Engineer: The target is a PfkB family carbohydrate kinase from Holdemanella biformis. Its site comprises a strand with neighbouring helices and loops.

Target sequence: MKVVTFGEIMLRLKTPENLRIMQSDGFEASYGGAEVNVAVSLAMYEDKCAFVSKVPNNPVGMSALSEVRHYGVNAEYMLRGGDRLGIYFFEKGSDIRSTNVVYDHAYSAFSQSDVEDYKWEDILEPGDIFYFSGVTPAASDSVCQSLKRALKVL

Starting minibinder, 91 residues: GDDDNDFTVVVIYYDEEEGKEVTAVFEVRKDDGRVTSVVESSKNETVVIDDDGDLFLVPSDDPDPDFESLKDLDKFSLTEFPPDVSVLIIV

In silico complex, binder last:
């Protein structure tokens, strides 16, 4: 039994301290996404996890893939293709200001996934847990259709 | 498998009326995507997976709604789920 998560991994660009984006000269880089964060968290507690996604075949995409592997998540179903990795900017809140997130992930490699890219019959096995959040079907029409394909092979 | 006629669908979402996160759990028949039992729900809701693989969370007063009553309900297809809804499926 494994946990399989399906979603987008993005480059997270956090401002230092509690600075606004417009106030900052630089960013702290990491990787994240709703479904990849779940997979990493479970793998840190020694659960068997796989993350299904797509990243560009460039240094940023390879860095994202390496980060997933570093945490012990099975990355064999992370595809390489498309043009860009999605980005989100993160402004940490304070006592009087809420946390703010600005997304920049239109036309990301994940959102441009082909319906046929993910071989769900090979990925999902009886007894597995399949997980996604509402952000995944909203990524694009083609991602939504691939998610529907996954639900049909159950 | 020998226990594979049904699978479990878990939907986790924020309930505005209760002001908290809630969990709904359904047993769903593989052949037609119809609920066979409501394991846990704090609301009159059900889930349907249609022939195209679309997943709907719909209001229902009947834990075993017929197909005709589902056609008349307001539905949330996959593309309409709020981003903070989580879905887990035990395959």
């Amino acid at each position: 039994m494994k946990v399989v998560t399906f979603g987008e991994i993005m480059l997270r660009l956090k401002t230092p301290e509690n600075l606004r984006i417009m106030q900052s000269d630089g960013f702290e880089a990491s990787y994240g996404g709703a479904e990849v964060n779940v997979a990493v968290s479970l793998a840190m507690y020694e659960d068997k996890c796989a993350f299904v996604s797509k990243v560009p075949n460039n240094p940023v995409g390879m860095s994202a893939l390496s980060e997933v592997r570093h945490y012990g998540v099975n990355a064999e179903y992370m595809l390489r293709g498309g043009d860009r990795l999605g980005i989100y900017f993160f402004e940490k809140g304070s006592d009087i200001r809420s946390t703010n997130v600005v997304y920049d992930h239109a036309y990301s490699a994940f959102s441009q996934s082909d319906v046929e890219d993910y071989k769900w019959e090979d990925i999902l096995e009886p007894g597995d847990i399949f997980y996604f959040s509402g952000v995944t079907p909203a990524a694009s029409d083609s991602v939504c259709q691939s998610l529907k394909r996954a639900l049909k092979v159950l | 498998g020998d226990d594979d006629n049904d699978f479990t669908v878990v939907v986790i979402y924020y309930d505005e009326e209760e002001g908290k996160e809630v969990t709904a759990v359904f047993e769903v028949r593989k052949d037609d995507g119809r609920v066979t039992s409501v394991v846990e729900s704090s609301k009159n809701e059900t889930v349907v997976i249609d022939d195209d693989g679309d997943l709907f969370l719909v209001p229902s007063d009947d834990p075993d709604p017929d197909f005709e009553s589902l056609k008349d309900l307001d539905k949330f297809s996959l593309t309409e789920f709020p981003p903070d809804v989580s879905v887990l499926i035990i395959v």

How do they meet?

Analyst: Every structure and binding outcome here is predicted from a modelled interface, not measured. The binder's last strand pairs with the target's strand, with binder V85, V87, I89 and V91 making backbone hydrogen bonds along target G127 to G134. Nearby, binder D54, L55, L78 and T79 reach the helices.

Engineer: Taking that as the reference, would D54L leave the binder binding any differently?

Analyst: Yes, more weakly, by prediction. This strand aspartate packs against target K148 and forms a salt bridge with it, whereas leucine only grazes target L151. Binder L55 also loses its packing on L151. New contacts, including a salt bridge from binder D51 to target K152, apparently fail to compensate.

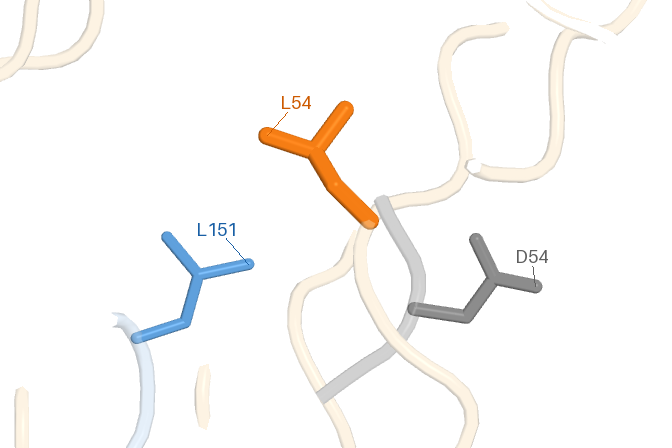
D54L near target L151, the old binder laid onto the new pose, with the old side chain gray, the new orange and target residues blue. The close-ups each come from a single predicted structure, whose polar contacts are dashed; some don't hold up in repeat predictions, and the text doesn't count them.

Engineer: Does I49T with I89L leave affinity intact?

Analyst: No, predicted affinity drops sharply, and the mutant has no reliable pose. In the reference, strand residue I49 brushes target L151, while I89 pairs with target F130 and packs against L154. Added polarity or altered branching could spoil this hydrophobic fit.

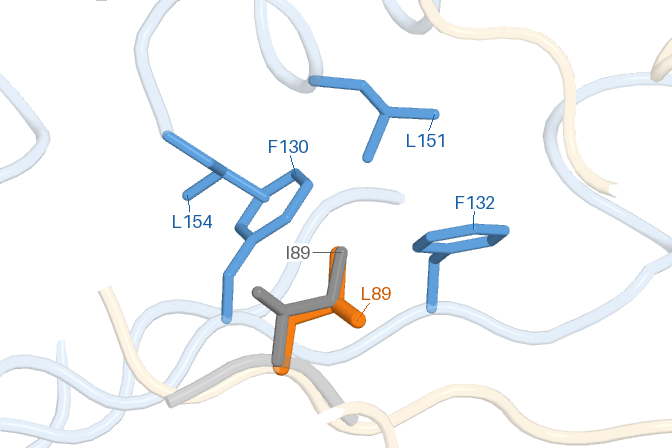
I89L with target F130, F132, L151 and L154.

Engineer: Would the D52T, L55N mutant bind better or worse than the reference?

Analyst: Far worse, in the prediction, with no dependable placement. Loop residue D52 only skims target K148 and K152, but strand residue L55 rests on target L151. Putting a polar amide against that leucine is a plausible cost, though neither mutation is isolated.

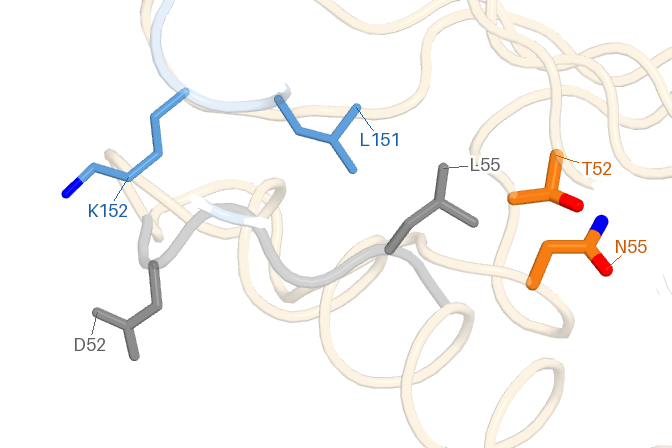
D52T and L55N laid onto the reference pose, with target L151 and K152.

Engineer: Would D51S with V85F change binding?

Analyst: Yes, it is expected to be much weaker, and the pose is uncertain. Both are loop positions: D51 lightly touches target K152, and V85's backbone bonds to target G134. The lost charge or the bulky ring could be responsible.

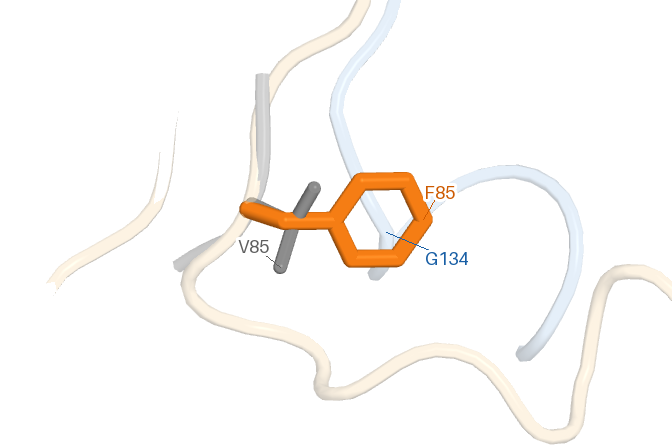
V85F beside target G134.

Engineer: Does V91H preserve affinity?

Analyst: No, computed affinity drops. The terminal valine packs against target D128 and L154, its backbone bonding to G127 and D128. Histidine reaches target P126 but gives up the G127 bond and D128 packing, and binder F7 leaves target L154. New packing by binder I89 and I90 seems insufficient to offset that.

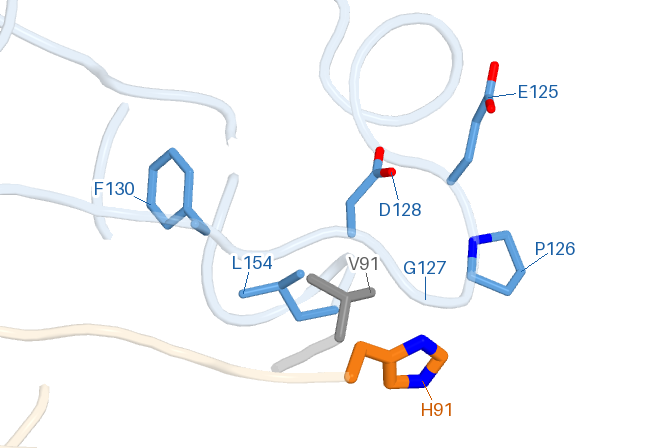
V91H with target P126, G127, D128 and L154.

Engineer: Would P82Y bind better or worse?

Analyst: Far worse, as modelled. Either loop residue merely grazes target G134, and binder V91 loses its backbone bond to target G127. That hardly explains so large a drop; perhaps proline's rigidity helps position the strand that follows.

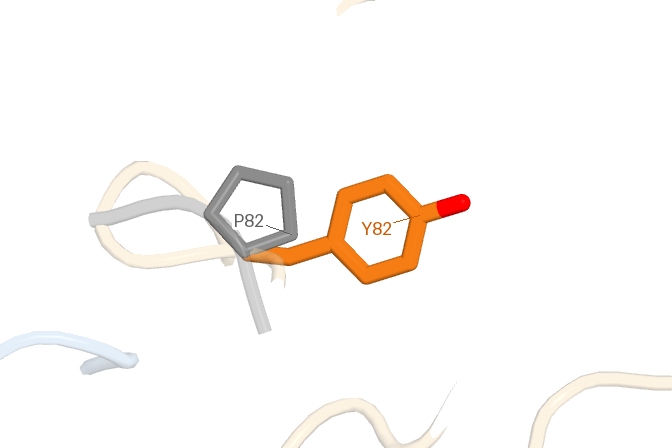
P82Y, with no target residue close enough to draw.

Engineer: Would D54N with L78E bind any differently?

Analyst: Yes, much more weakly by prediction, with no trustworthy pose. Asparagine removes the charge that pairs with target K148. Glutamate puts a charge where loop residue L78 nestles against target F132, P137 and L147, a hydrophobic patch. Either could hurt.

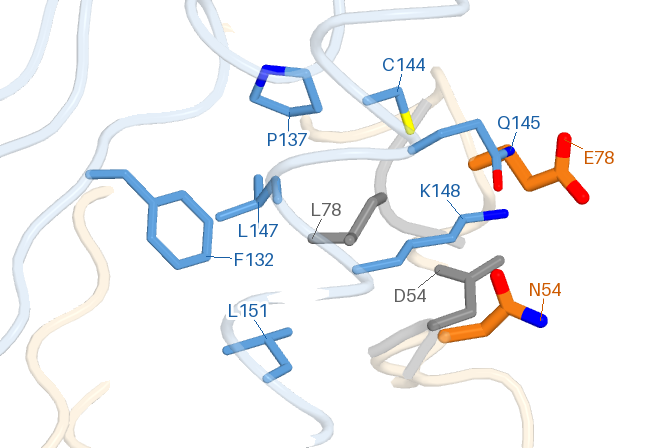
L78E and D54N laid onto the reference pose, with target F132, P137, L147 and K148.

Engineer: Does affinity survive K30E with V87A?

Analyst: No, modelled affinity falls steeply, and no clear complex emerges. Loop residue K30 lies against target L154, and V87 both pairs with and packs against target F132. Reversing a charge and shrinking a hydrophobic side chain could each contribute.

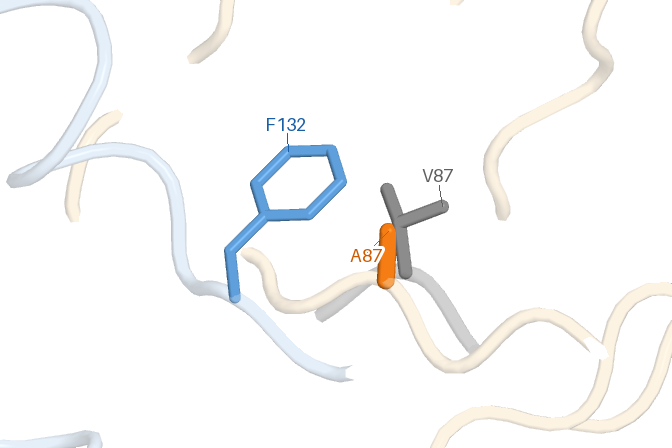
V87A beside target F132.

Engineer: Would the P83E, L88F mutant bind better or worse?

Analyst: Neither; predicted binding is about the same, so the reference stays. Glutamate packs against target V135, which the loop proline only brushes. Phenylalanine keeps leucine's contacts with target I129 and Y131, suggesting room for a ring on that face of the strand.

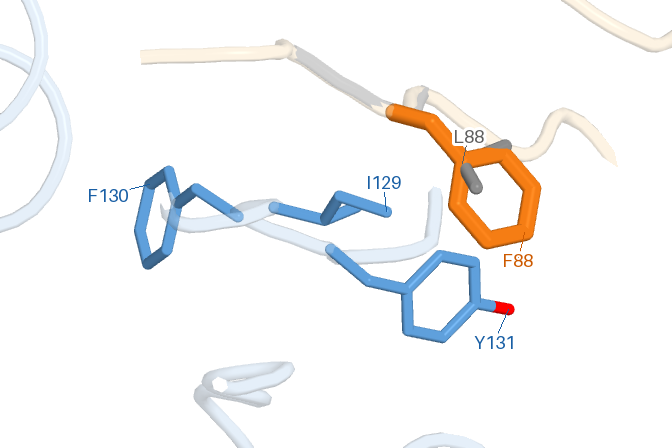
L88F with target I129, F130 and Y131.

Engineer: Would S86L with I89L alter binding?

Analyst: Yes, it is predicted to weaken greatly, leaving no credible pose. Leucine lacks the hydroxyl that lets S86 hydrogen-bond to target Y131. Both mutants containing I89L fare badly, hinting that this strand prefers beta-branched isoleucine, but neither isolates it.

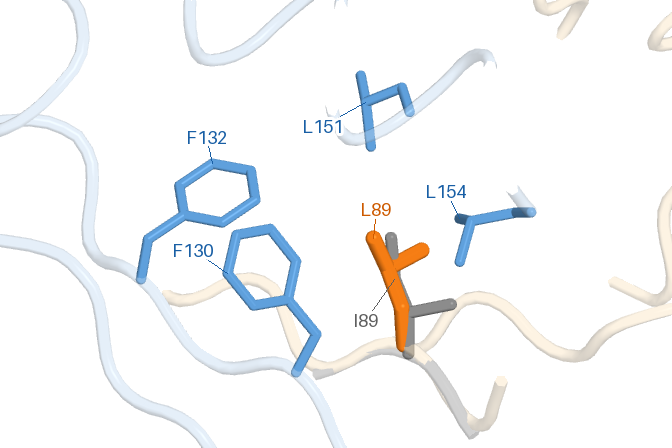
I89L with target F130, F132, L151 and L154.

Engineer: Does V87S leave affinity intact?

Analyst: No, expected affinity plunges, and the binder cannot be placed reliably. Serine could still offer backbone bonds to target F132, so the likely loss is valine's hydrophobic packing and its preference for strands. That also fits the mutant containing V87A.

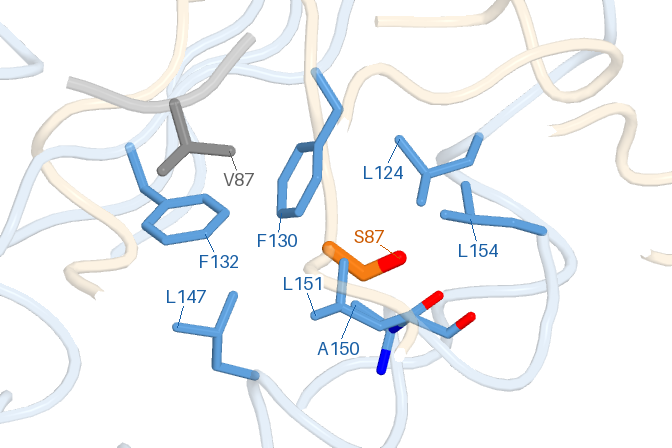
V87S laid onto the reference pose, with target F130, F132, L147 and L151.

Engineer: Would V91K bind any differently?

Analyst: Yes, more weakly in the model. Like histidine, lysine keeps the backbone bond to target D128 and contact with L154, but loses the G127 bond and D128 packing. Again binder F7 leaves target L154, while binder I89 and I90 gain packing on target L151 and I129, respectively. Larger polar residues seem to seat this terminus poorly.

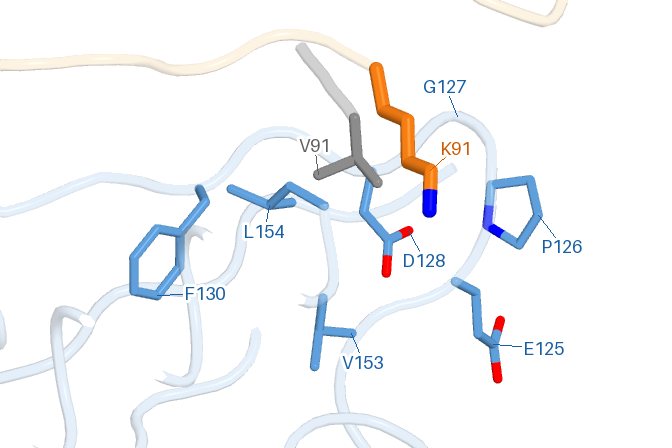
V91K with target G127, D128 and L154.

Engineer: Would T79S with V85M bind better or worse?

Analyst: Better, by prediction, and both mutations enter the reference. In these loops, serine only skims target P137 and C144, where threonine packs against C144, and methionine retains the backbone bond to target G134. The contacts don't explain the gain, and neither mutation can take sole credit.

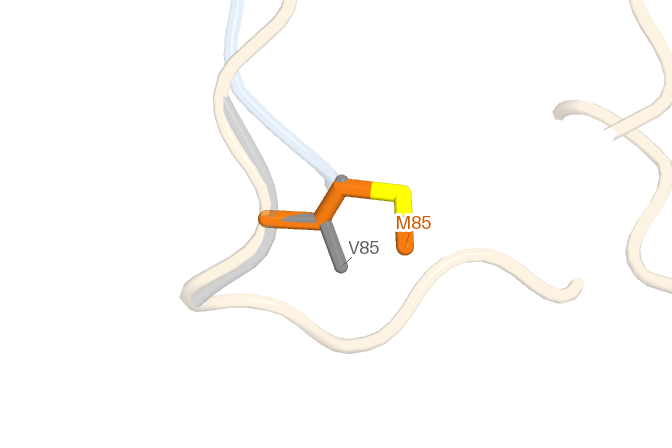
V85M, with no target residue near enough to show.

Engineer: Would G33D with S86H bind differently from this new reference?

Analyst: Yes, predicted binding is weaker, so the pair is dropped. Histidine keeps serine's hydrogen bond and packing with target Y131. Binder position 33, in another strand, makes no lasting target contact either way, so the contacts leave the loss unexplained.

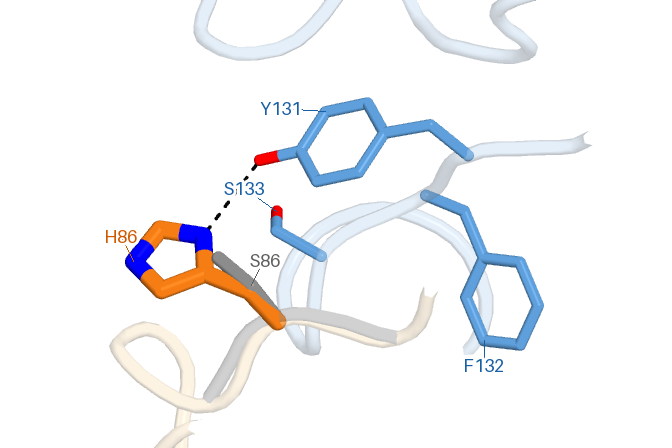
S86H with target Y131, F132 and S133.

Engineer: Does D52E with L78A preserve affinity?

Analyst: No, computed affinity drops heavily, without a convincing pose. D52E keeps the charge near target K148 and K152, whereas alanine removes most of the side chain covering target F132, P137 and L147. L78A is the likelier cause, consistent with the L78E mutant, though both carry a second mutation.

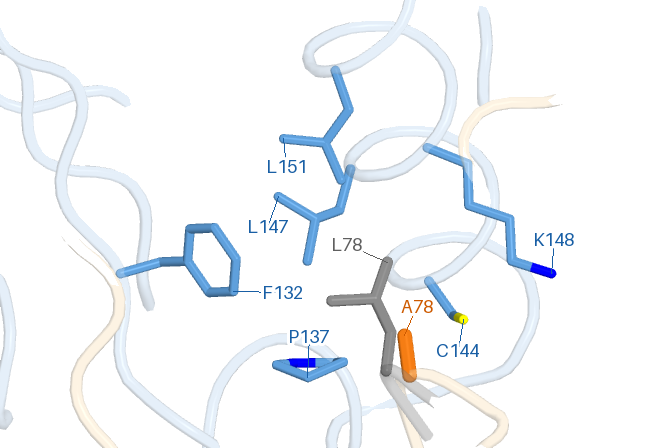
L78A with target F132, P137, C144 and L147.

Engineer: Would S86H alone bind better or worse?

Analyst: Better, as modelled, so it joins the reference. Histidine hydrogen-bonds to and packs against target Y131 as serine does; its ring may fit the tyrosine more closely. The earlier loss therefore points to G33D, perhaps through strain in the binder's fold.

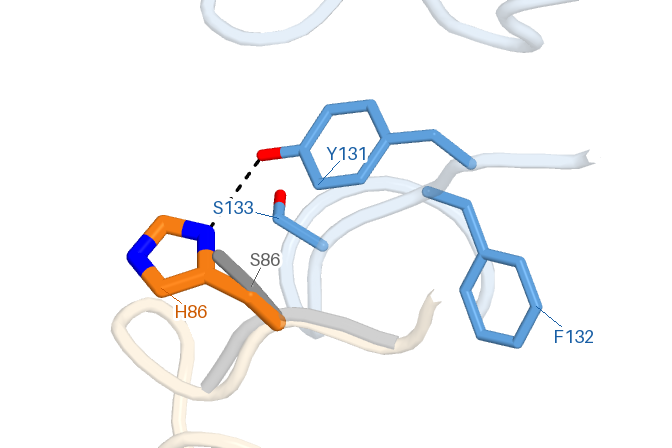
S86H beside target Y131, F132 and S133.

Engineer: Would I49L with V91I change binding?

Analyst: Yes, it is predicted to strengthen, and both are kept. Binder L49 packs against target L151, where I49 has no consistent contact in the reference. Binder I91 retains valine's packing and backbone bonds while also reaching target L124. Each adds hydrophobic contact, but their contributions cannot be separated.

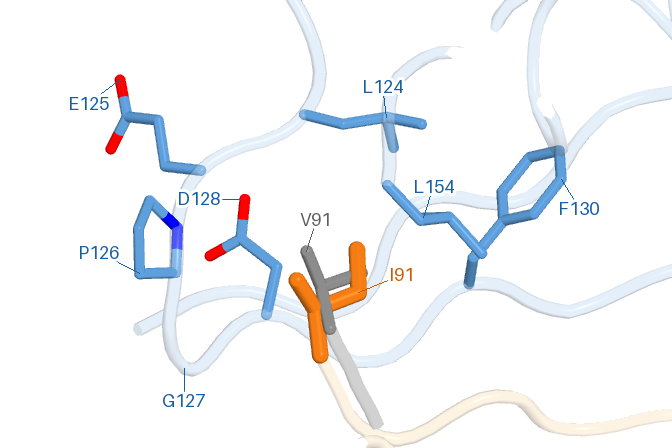
V91I with target L124, G127, D128 and L154.

Engineer: Which design comes out best overall?

Analyst: The one carrying I49L, T79S, V85M, S86H and V91I. It is predicted to bind far better than the start, with a confidently modelled interface.

Its sequence: GDDDNDFTVVVIYYDEEEGKEVTAVFEVRKDDGRVTSVVESSKNETVVLDDDGDLFLVPSDDPDPDFESLKDLDKFSLSEFPPDMHVLIII

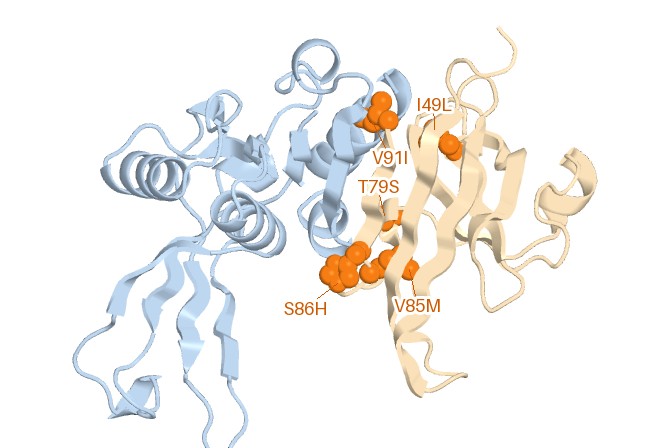
The whole final complex, target pale blue and binder pale orange, with side chains that differ from the start as orange spheres.

Engineer: What does this target want from a binder?

Analyst: The predictions favor a strand paired along target G127 to G134, with hydrophobic, beta-branched side chains at binder positions 87, 89 and 91. They favor histidine at binder 86 against target Y131, while binder 88 appears to accept leucine or phenylalanine. Around that strand, they favor binder D54 opposite target K148 and, on evidence from paired mutations, leucines at binder 49, 55 and 78 near the hydrophobic helix surface, plus S79 with M85.

They disfavor serine at binder 87, histidine or lysine at 91, tyrosine replacing P82, aspartate at 33 and, probably, a small or charged residue at 78.